# Shaping a minibinder against a fungal inhibitor I9 domain

The target, an inhibitor I9 domain-containing protein from Russulaceae: MSATGSTIPLHHSYIVVFKKSASDEVINDQAEKVNLNGGTVERKFSSTLLRGFSAEIPNTYLMTLQQSLTQDDSQIDYIEPDSTVTTQMT

The starting design, an 87-residue minibinder: QKIKLFFKAFYDLIKSFLEKLENAEKQGLSINDVIEEFIKALKELAATGSAEAKMFIKAFDKYKNKKLTFEEAEKLVKDMLKMLEEQ

Computed backbone of the complex, before any changes:
């Protein structure tokens, strides 16, 4: 895929939600991997009712994460994008 | 125009809250702990931009100096959800 010379979409914020079985260590490790792969973790959630974090995630790493969700042993439950729809004129 | 929505996480949070609230009530456990965890999660979603979470926080703030019963907490959440669906 050649995207050179095209406007590349900005990184979007995502919520990464983990299965109840996921440990705090697994969640923290995944958050660190996001930072190491060009993303920015915005907030780690501390409530027992919402396990995960929010982050800006580059599209290339997001594709990797989404592919890992197809594994039966994945600790991530789902990834939900920021559903903000913005028309950018700048 | 910007529309900031966290549909699945928000509705899953509501569903999880109501389930845990009912389970705590049935087990004779304090529902205050469940409410506190719910408000914490709402604040976390609000910090990421959820307008829906902000509305729920505001509704619960009216009761911050009271102990809500199971029925009051369940009704508040269900009423707020109905209001969001109408608006």

The site joins target strands bearing Ile15, Tyr78 and Glu80 to a loop running from Phe45 to Leu50. The binder covers it with helices 1 and 2. Structures and the effects of sequence changes are all computed, not measured. Each step makes substitutions in the template, the best binder so far, and is compared with it.

## The two helices and the N-terminal loop

Step 1. What comes of serine in place of Lys2, threonine in place of Asp12 and threonine in place of Ala41? Asp12 hydrogen-bonds to the target's Tyr78, while the other two only graze the target.

Prediction: Binding is stronger, and this becomes the template. Thr12 keeps the bond, and Thr41 gains one to the target's Ser47. Both pack against its Leu50. Threonine, with a hydroxyl and a methyl, plausibly suits this mixed polar and greasy surface.

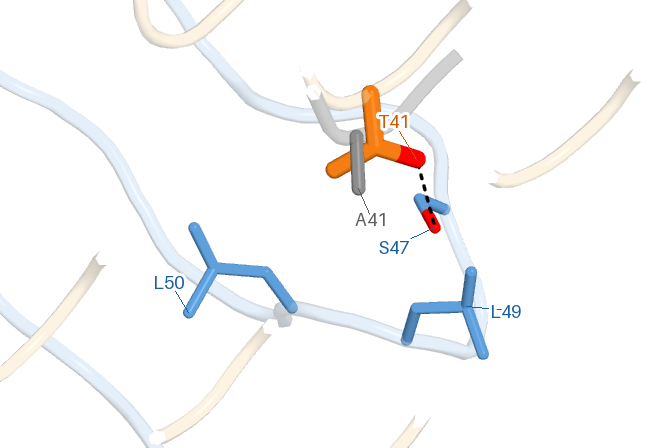
Threonine (orange) in place of Ala41 (gray), beside target Ser47, Leu49 and Leu50 (blue). These views use one predicted model apiece and draw its polar contacts as dashes; the text counts only contacts that most of the models share.

Step 2. How about serine in place of Leu5, tyrosine in place of Phe6 and arginine in place of Phe7? Leu5 brushes the target's Ser83, and both phenylalanines brush its Glu80.

Prediction: Stronger binding is expected, so all three carry forward. Ser5 hydrogen-bonds to target Asp82 and Ser83, and Arg7 bonds to Glu80 through its backbone. Tyr6 lies against target Tyr14, Ile15 and Glu80 through Asp82, while the unchanged Lys4 reaches the target's Ser13 and Glu42. Together the substitutions seem to seat the binder's loop as a second anchor.

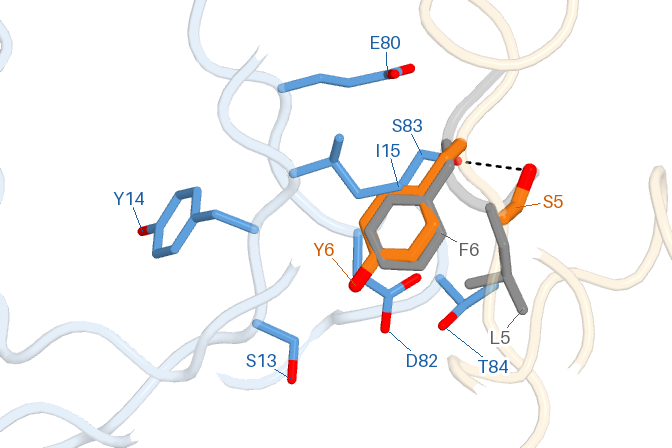
Tyrosine in place of Phe6 and serine in place of Leu5, near target Tyr14, Ile15, Glu80, Asp82 and Ser83.

## Around the target's Arg43, Thr48 and Tyr78

Step 3. What follows from asparagine in place of Ile3, aspartate in place of Glu37 and lysine in place of Ala47? Ile3 skims target Asp82 and Thr84, Glu37 hydrogen-bonds to target Thr48, and Ala47 rests on target Arg43.

Prediction: Binding weakens. The shorter Asp37 loses the Thr48 bonds, Lys47 brings positive charge near Arg43, and Ser5 drops a bond to target Ser83. Any of these could contribute.

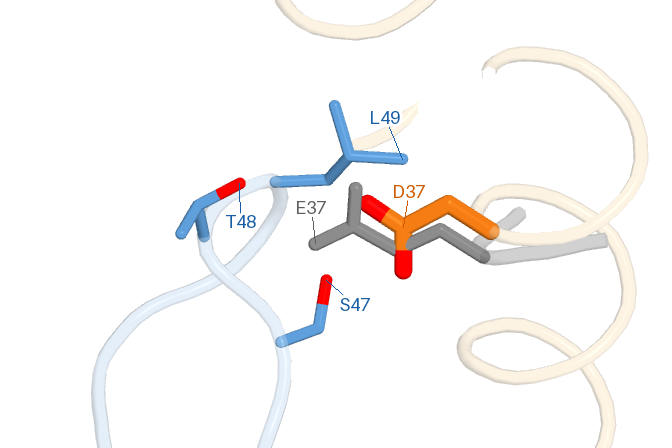
Aspartate in place of Glu37, by target Ser47, Thr48 and Leu49.

Step 4. And phenylalanine in place of Ile3, with methionine in place of both Lys8 and Leu45? Ile3 has little contact, Lys8 lies against target Tyr78 and Glu80, and Leu45 meets target Leu50.

Prediction: Modelled binding is weaker. The methionines preserve the old contacts. Phe3 pairs backbones with target Val85, but Ser5 loses bonds to target Asp82 and Ser83, perhaps a poor trade.

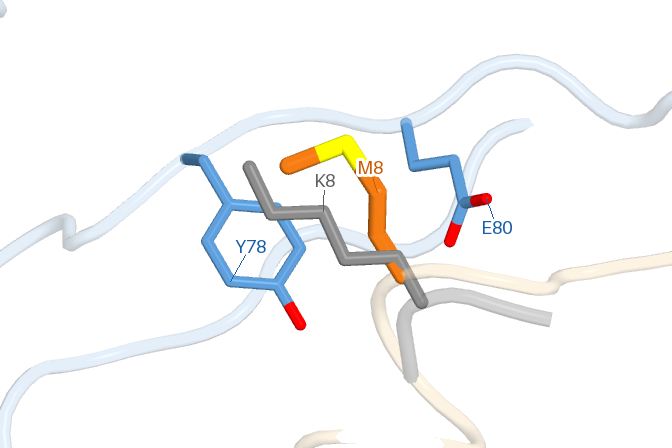
Methionine in place of Lys8, against target Tyr78 and Glu80.

Step 5. What if asparagine in place of Ile3 and aspartate in place of Glu37 come with arginine in place of Lys8? Lys8 packs on target Tyr78 and Glu80 and bonds to both through its backbone.

Prediction: Binding is about the same, and the template stays. Arg8 retains these contacts and the positive charge. This time Asp37 keeps one bond to target Thr48.

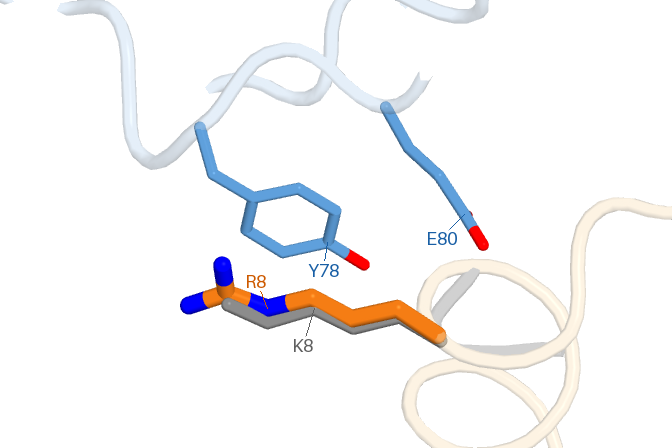
Arginine in place of Lys8, next to target Tyr78 and Glu80.

Step 6. Does it matter if we combine asparagine in place of Ile3, lysine in place of Ala47 and lysine in place of Phe70? Ala47 touches target Arg43, whereas Phe70, in helix 4, has no lasting target contact.

Prediction: Expected binding hardly moves, and nothing is kept. Lys70 stays off the interface. Lys47 again approaches Arg43, so that pairing of like charges appears tolerable.

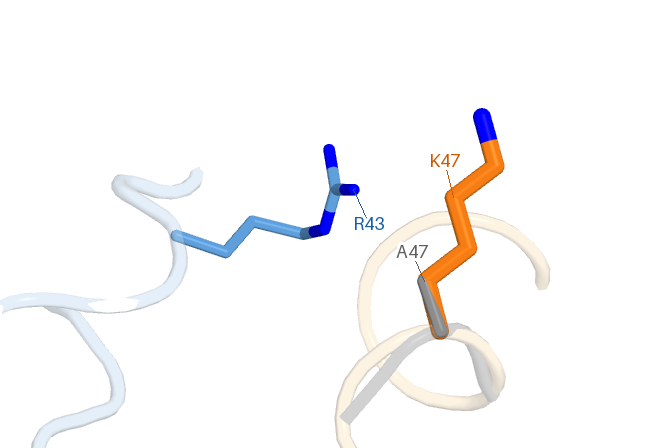
Lysine in place of Ala47, beside target Arg43.

Step 7. How do asparagine in place of Ile3, arginine in place of Lys8 and lysine in place of Ala47 fare together? The old residues meet the target as before, at Thr84, Tyr78 and Arg43 respectively.

Prediction: Binding stays level, leaving the template unchanged. Lys40 loses its bond to target Ser46, as in step 6, suggesting that bond is dispensable.

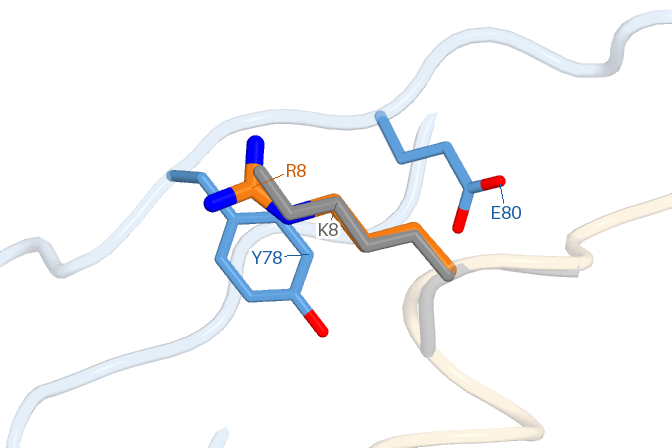
Arginine in place of Lys8, with target Tyr78 and Glu80.

## The target's Phe45 to Leu50 loop

Step 8. What happens with glutamine in place of Leu13, aspartate in place of Glu44 and asparagine in place of Leu45? The leucines touch target Leu49 and Leu50 respectively, and Glu44 hydrogen-bonds to target Ser46.

Prediction: Binding is far weaker, and no reliable complex emerges. Polar amides probably make poor partners for the target's leucines, though the shortened acid may also count.

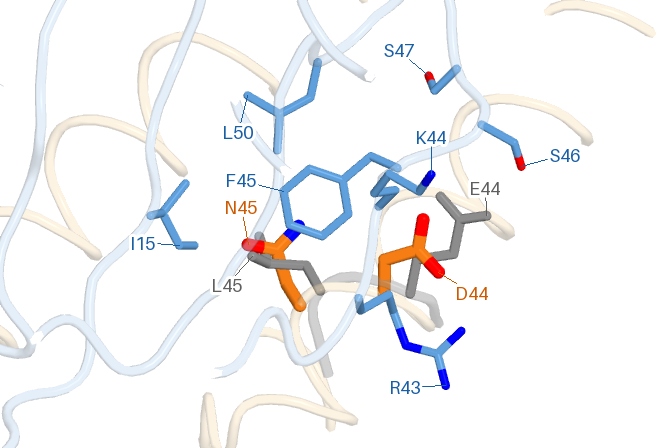
Aspartate in place of Glu44 and asparagine in place of Leu45, overlaid on the template's pose near target Phe45, Ser46 and Leu50.

Step 9. What of asparagine in place of Glu37, tyrosine in place of Leu45 and aspartate in place of Ala47? The originals contact target Thr48, Leu50 and Arg43 respectively.

Prediction: Computed binding falls sharply, and the binder's placement is uncertain. Tyrosine may be too bulky beside target Leu50. Any attraction between Asp47 and target Arg43 fails to compensate.

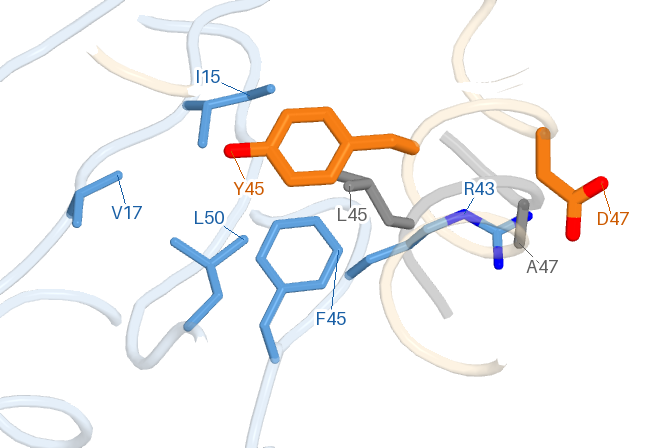
Tyrosine in place of Leu45 and aspartate in place of Ala47, with target Arg43, Phe45 and Leu50.

Step 10. Where do tryptophan in place of Phe17, aspartate in place of Glu37 and glycine in place of Glu44 lead? Phe17 grazes target Leu49, and the glutamates bond to target Thr48 and Ser46.

Prediction: Much weaker binding is expected, with no dependable arrangement. Glycine removes the side chain that reaches Ser46 and may loosen helix 2, while tryptophan could crowd the binder's fold.

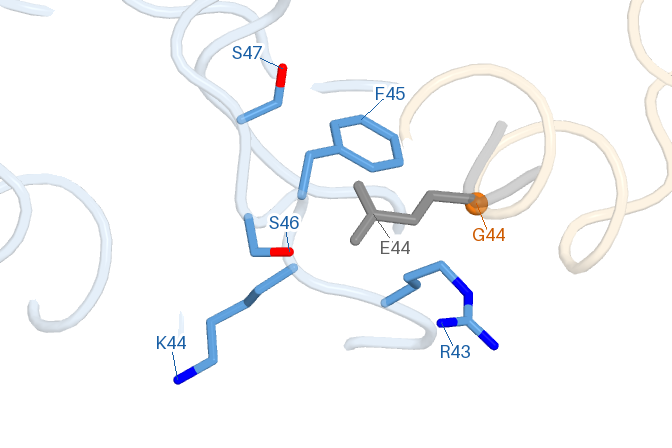
Glycine in place of Glu44, overlaid on the template's pose by target Phe45, Ser46 and Ser47.

Step 11. What about threonine in place of Ile3, alanine in place of Leu13 and tyrosine in place of Lys40? Ile3 is peripheral, Leu13 packs against target Leu49, and Lys40 bonds to target Ser46.

Prediction: Binding is essentially unchanged, so the template stands. Ala13 scarcely reaches Leu49, but Tyr40 leans on Ser46 and Ala9 gains contact with target Leu50, possibly offsetting the loss.

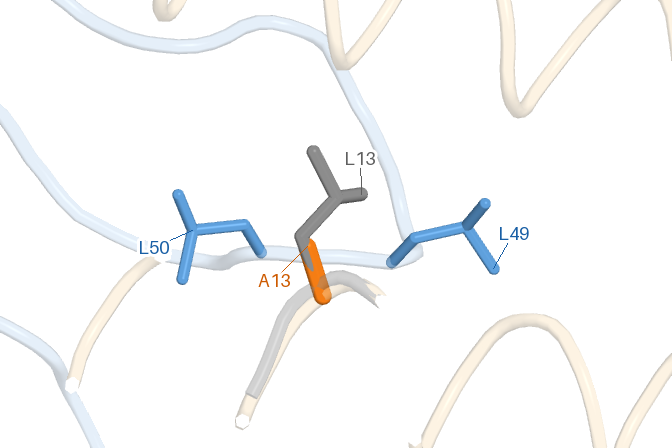
Alanine in place of Leu13, near target Leu49 and Leu50.

## Helix 1 and the loop before it

Step 12. What results from phenylalanine in place of Tyr6, aspartate in place of Glu19 and aspartate in place of Glu37? Tyr6 spans target Ile15 and Pro81, Glu19 forms a salt bridge with target Lys20, and Glu37 holds target Thr48.

Prediction: Binding comes out weaker. Phe6 keeps the ring's packing, but the salt bridge goes, as do one bond to Thr48 and one from Ser5 to target Ser83. Small losses may add up.

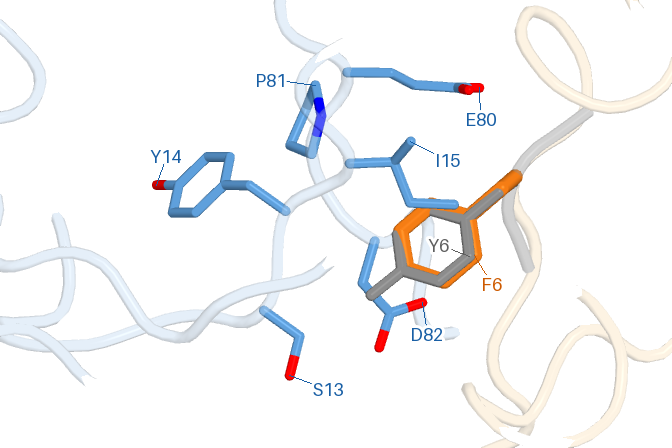
Phenylalanine in place of Tyr6, among target Tyr14, Ile15, Pro81 and Asp82.

Step 13. And tyrosine in place of Arg7, methionine in place of Lys8 and aspartate in place of Glu44? The first two bond through their backbones to target Glu80, and Glu44 bonds to target Ser46.

Prediction: The design binds more weakly in the model. Asp44 trades Ser46 for a salt bridge with target Arg43, and Lys4 loses its bridge to target Glu42. The backbone bonds to Glu80 survive, but removing two positive charges near that acid may be costly.

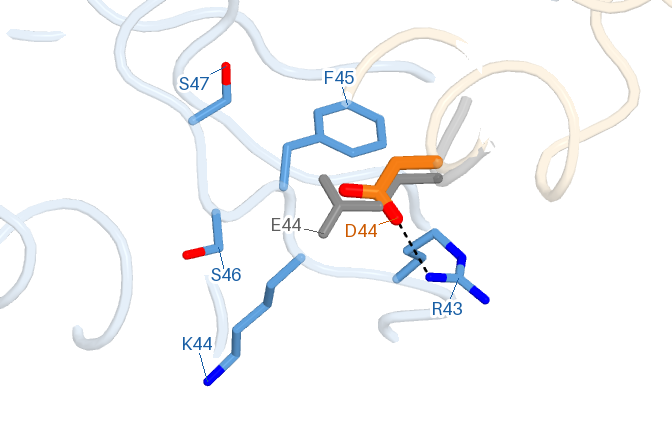
Aspartate in place of Glu44, near target Arg43, Phe45 and Ser46.

Step 14. What do phenylalanine in place of Arg7, alanine in place of Lys8 and leucine in place of Phe17 do? Arg7 and Lys8 engage target Glu80, while Phe17 skims target Leu49.

Prediction: Binding is much weaker. Phe7 loses its bond to Glu80, Ala8 no longer packs there, and Lys4 lets go of target Ser13 and Glu42. The N-terminal anchor seems to loosen.

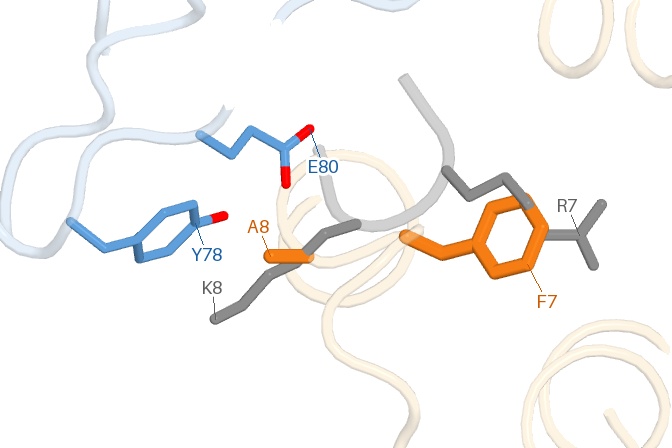
Alanine in place of Lys8 and phenylalanine in place of Arg7, by target Tyr78 and Glu80.

Step 15. How would methionine in place of Tyr6, asparagine in place of Phe17 and leucine in place of Glu19 behave? Tyr6 packs broadly around target Ile15, Phe17 brushes target Leu49, and Glu19 pairs with target Lys20.

Prediction: Expected binding drops steeply, without a trustworthy complex. Losing two aromatic rings could harm both the interface and the binder's own packing.

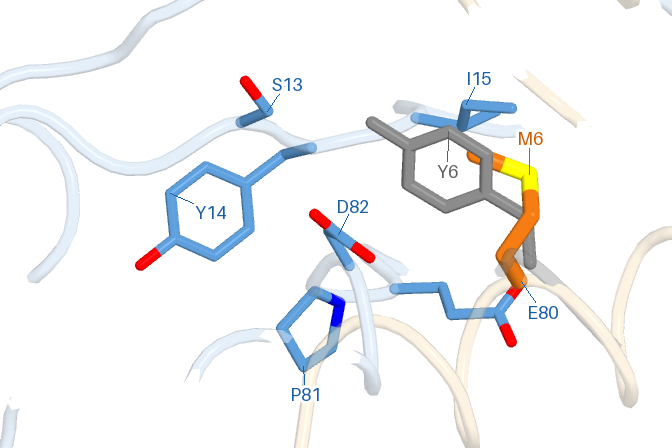
Methionine in place of Tyr6, overlaid on the template's pose near target Tyr14, Ile15 and Pro81.

Step 16. What follows from alanine in place of Ser16, leucine in place of Glu19 and methionine in place of Leu45? Ser16 bonds to the backbone of target Leu49, Glu19 bridges to target Lys20, and Leu45 meets target Leu50.

Prediction: Binding shows no real change, and the template remains. Both polar links vanish, so neither looks essential. Met45 touches target Phe45 as well as Leu50, which may compensate.

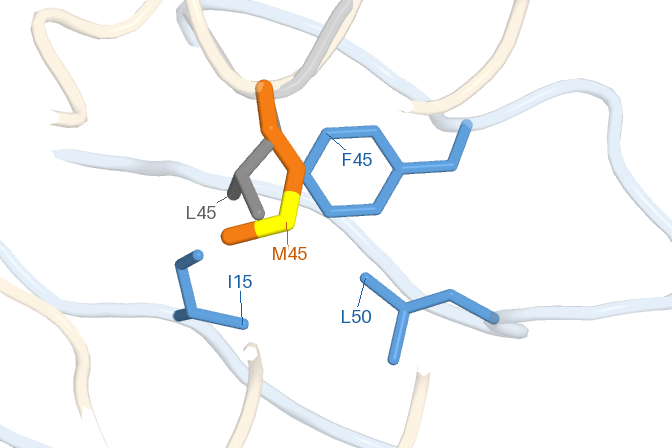
Methionine in place of Leu45, with target Ile15, Phe45 and Leu50.

Step 17. What about leucine in place of Tyr6, methionine in place of Phe17 and arginine in place of Glu19? The originals meet the target around Ile15, Leu49 and Lys20 respectively.

Prediction: Far weaker binding results. Leu6 retains only target Ile15 and Asp82, Arg19 faces the like-charged Lys20, and Lys4 loses target Ser13 and Glu42. A flat ring probably covers this patch better than leucine, although Met17 may share responsibility.

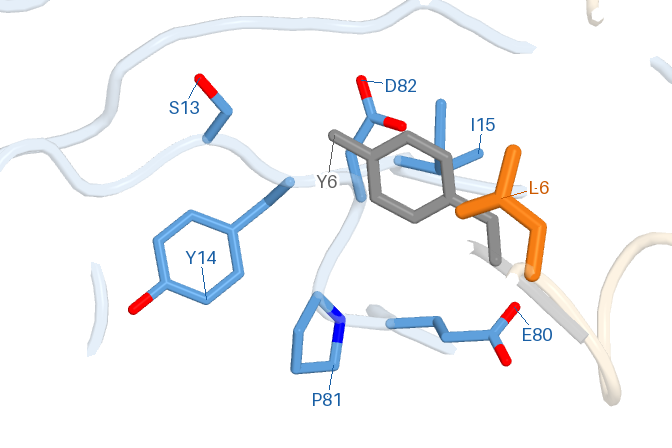
Leucine in place of Tyr6, among target Tyr14, Ile15, Pro81 and Asp82.

## Around the target's Leu50

Step 18. What comes of aspartate in place of Lys8, leucine in place of Ser16 and phenylalanine in place of Leu45? The old residues contact target Glu80, Leu49 and Leu50 respectively.

Prediction: Binding weakens greatly, with no convincing fit. Asp8 would put an acid beside Glu80, and the two larger side chains may crowd the target's loop.

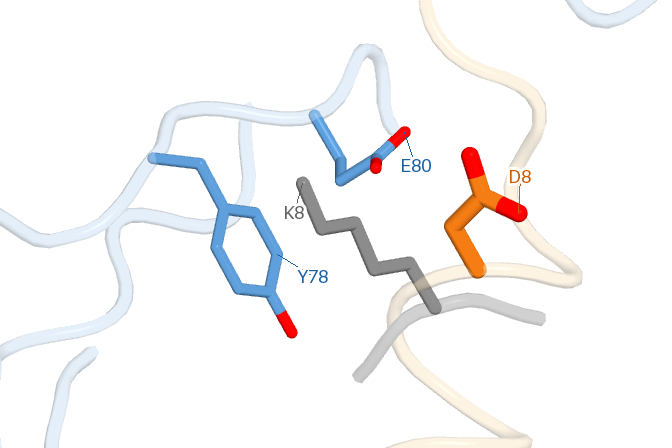
Aspartate in place of Lys8, beside target Tyr78 and Glu80.

Step 19. And asparagine in place of Thr41, isoleucine in place of Leu45 and valine in place of Thr48? Thr41 bonds to target Ser47, Leu45 touches target Leu50, and the binder's Thr48 rests on target Phe45 and Ser54.

Prediction: Modelled binding is far weaker, and the complex is unresolved. The substitutions look mild, but two hydroxyls disappear and isoleucine branches closer to the backbone. This face may demand a precise fit.

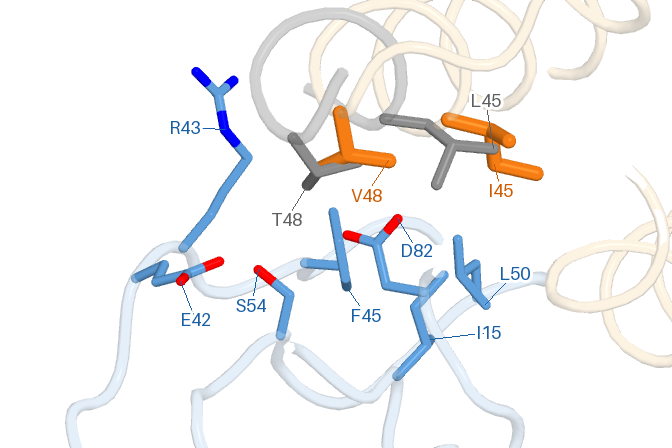
Valine in place of Thr48 and isoleucine in place of Leu45, near target Phe45, Leu50 and Ser54.

## The whole interface

The best design is the template from step 2: QSIKSYRKAFYTLIKSFLEKLENAEKQGLSINDVIEEFIKTLKELAATGSAEAKMFIKAFDKYKNKKLTFEEAEKLVKDMLKMLEEQ

It carries Ser2, Ser5, Tyr6, Arg7, Thr12 and Thr41. Its interface is confidently modelled, and its predicted binding is far stronger than the starting design's.

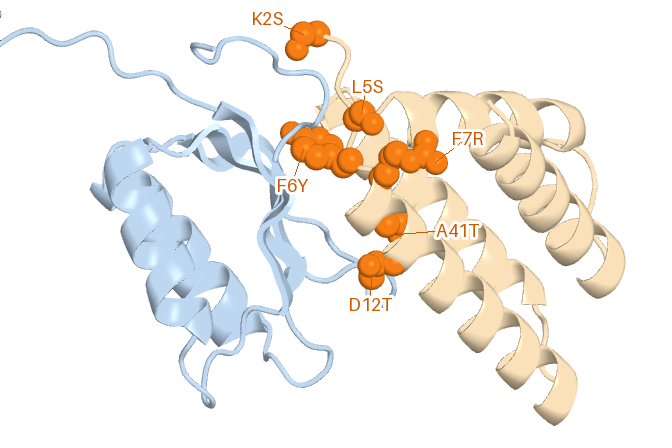
The final complex, with the target pale blue, the binder pale orange and the substituted side chains as orange spheres.

Because substitutions come in groups, individual preferences remain inferences. Along the target's strands, the predictions favor Lys4 reaching Glu42, a small polar Ser5 bonding to Ser83, and an aromatic ring at binder position 6, preferably tyrosine. They also favor long, positive side chains at positions 7 and 8, near target Glu80.

At the target's loop, they favor threonines at binder positions 12, 41 and 48, glutamates at 37 and 44, and leucine or methionine at 45. Phe17 seems worth keeping: every design replacing it has far weaker predicted binding, which its slight target contact does not explain. Positions 3, 40, 47 and 70 allow some variation. The predictions argue against an acid at 8, a shortened side chain at 44, polar, aromatic or beta-branched residues at 45, and changes that dislodge the binder's N-terminal loop.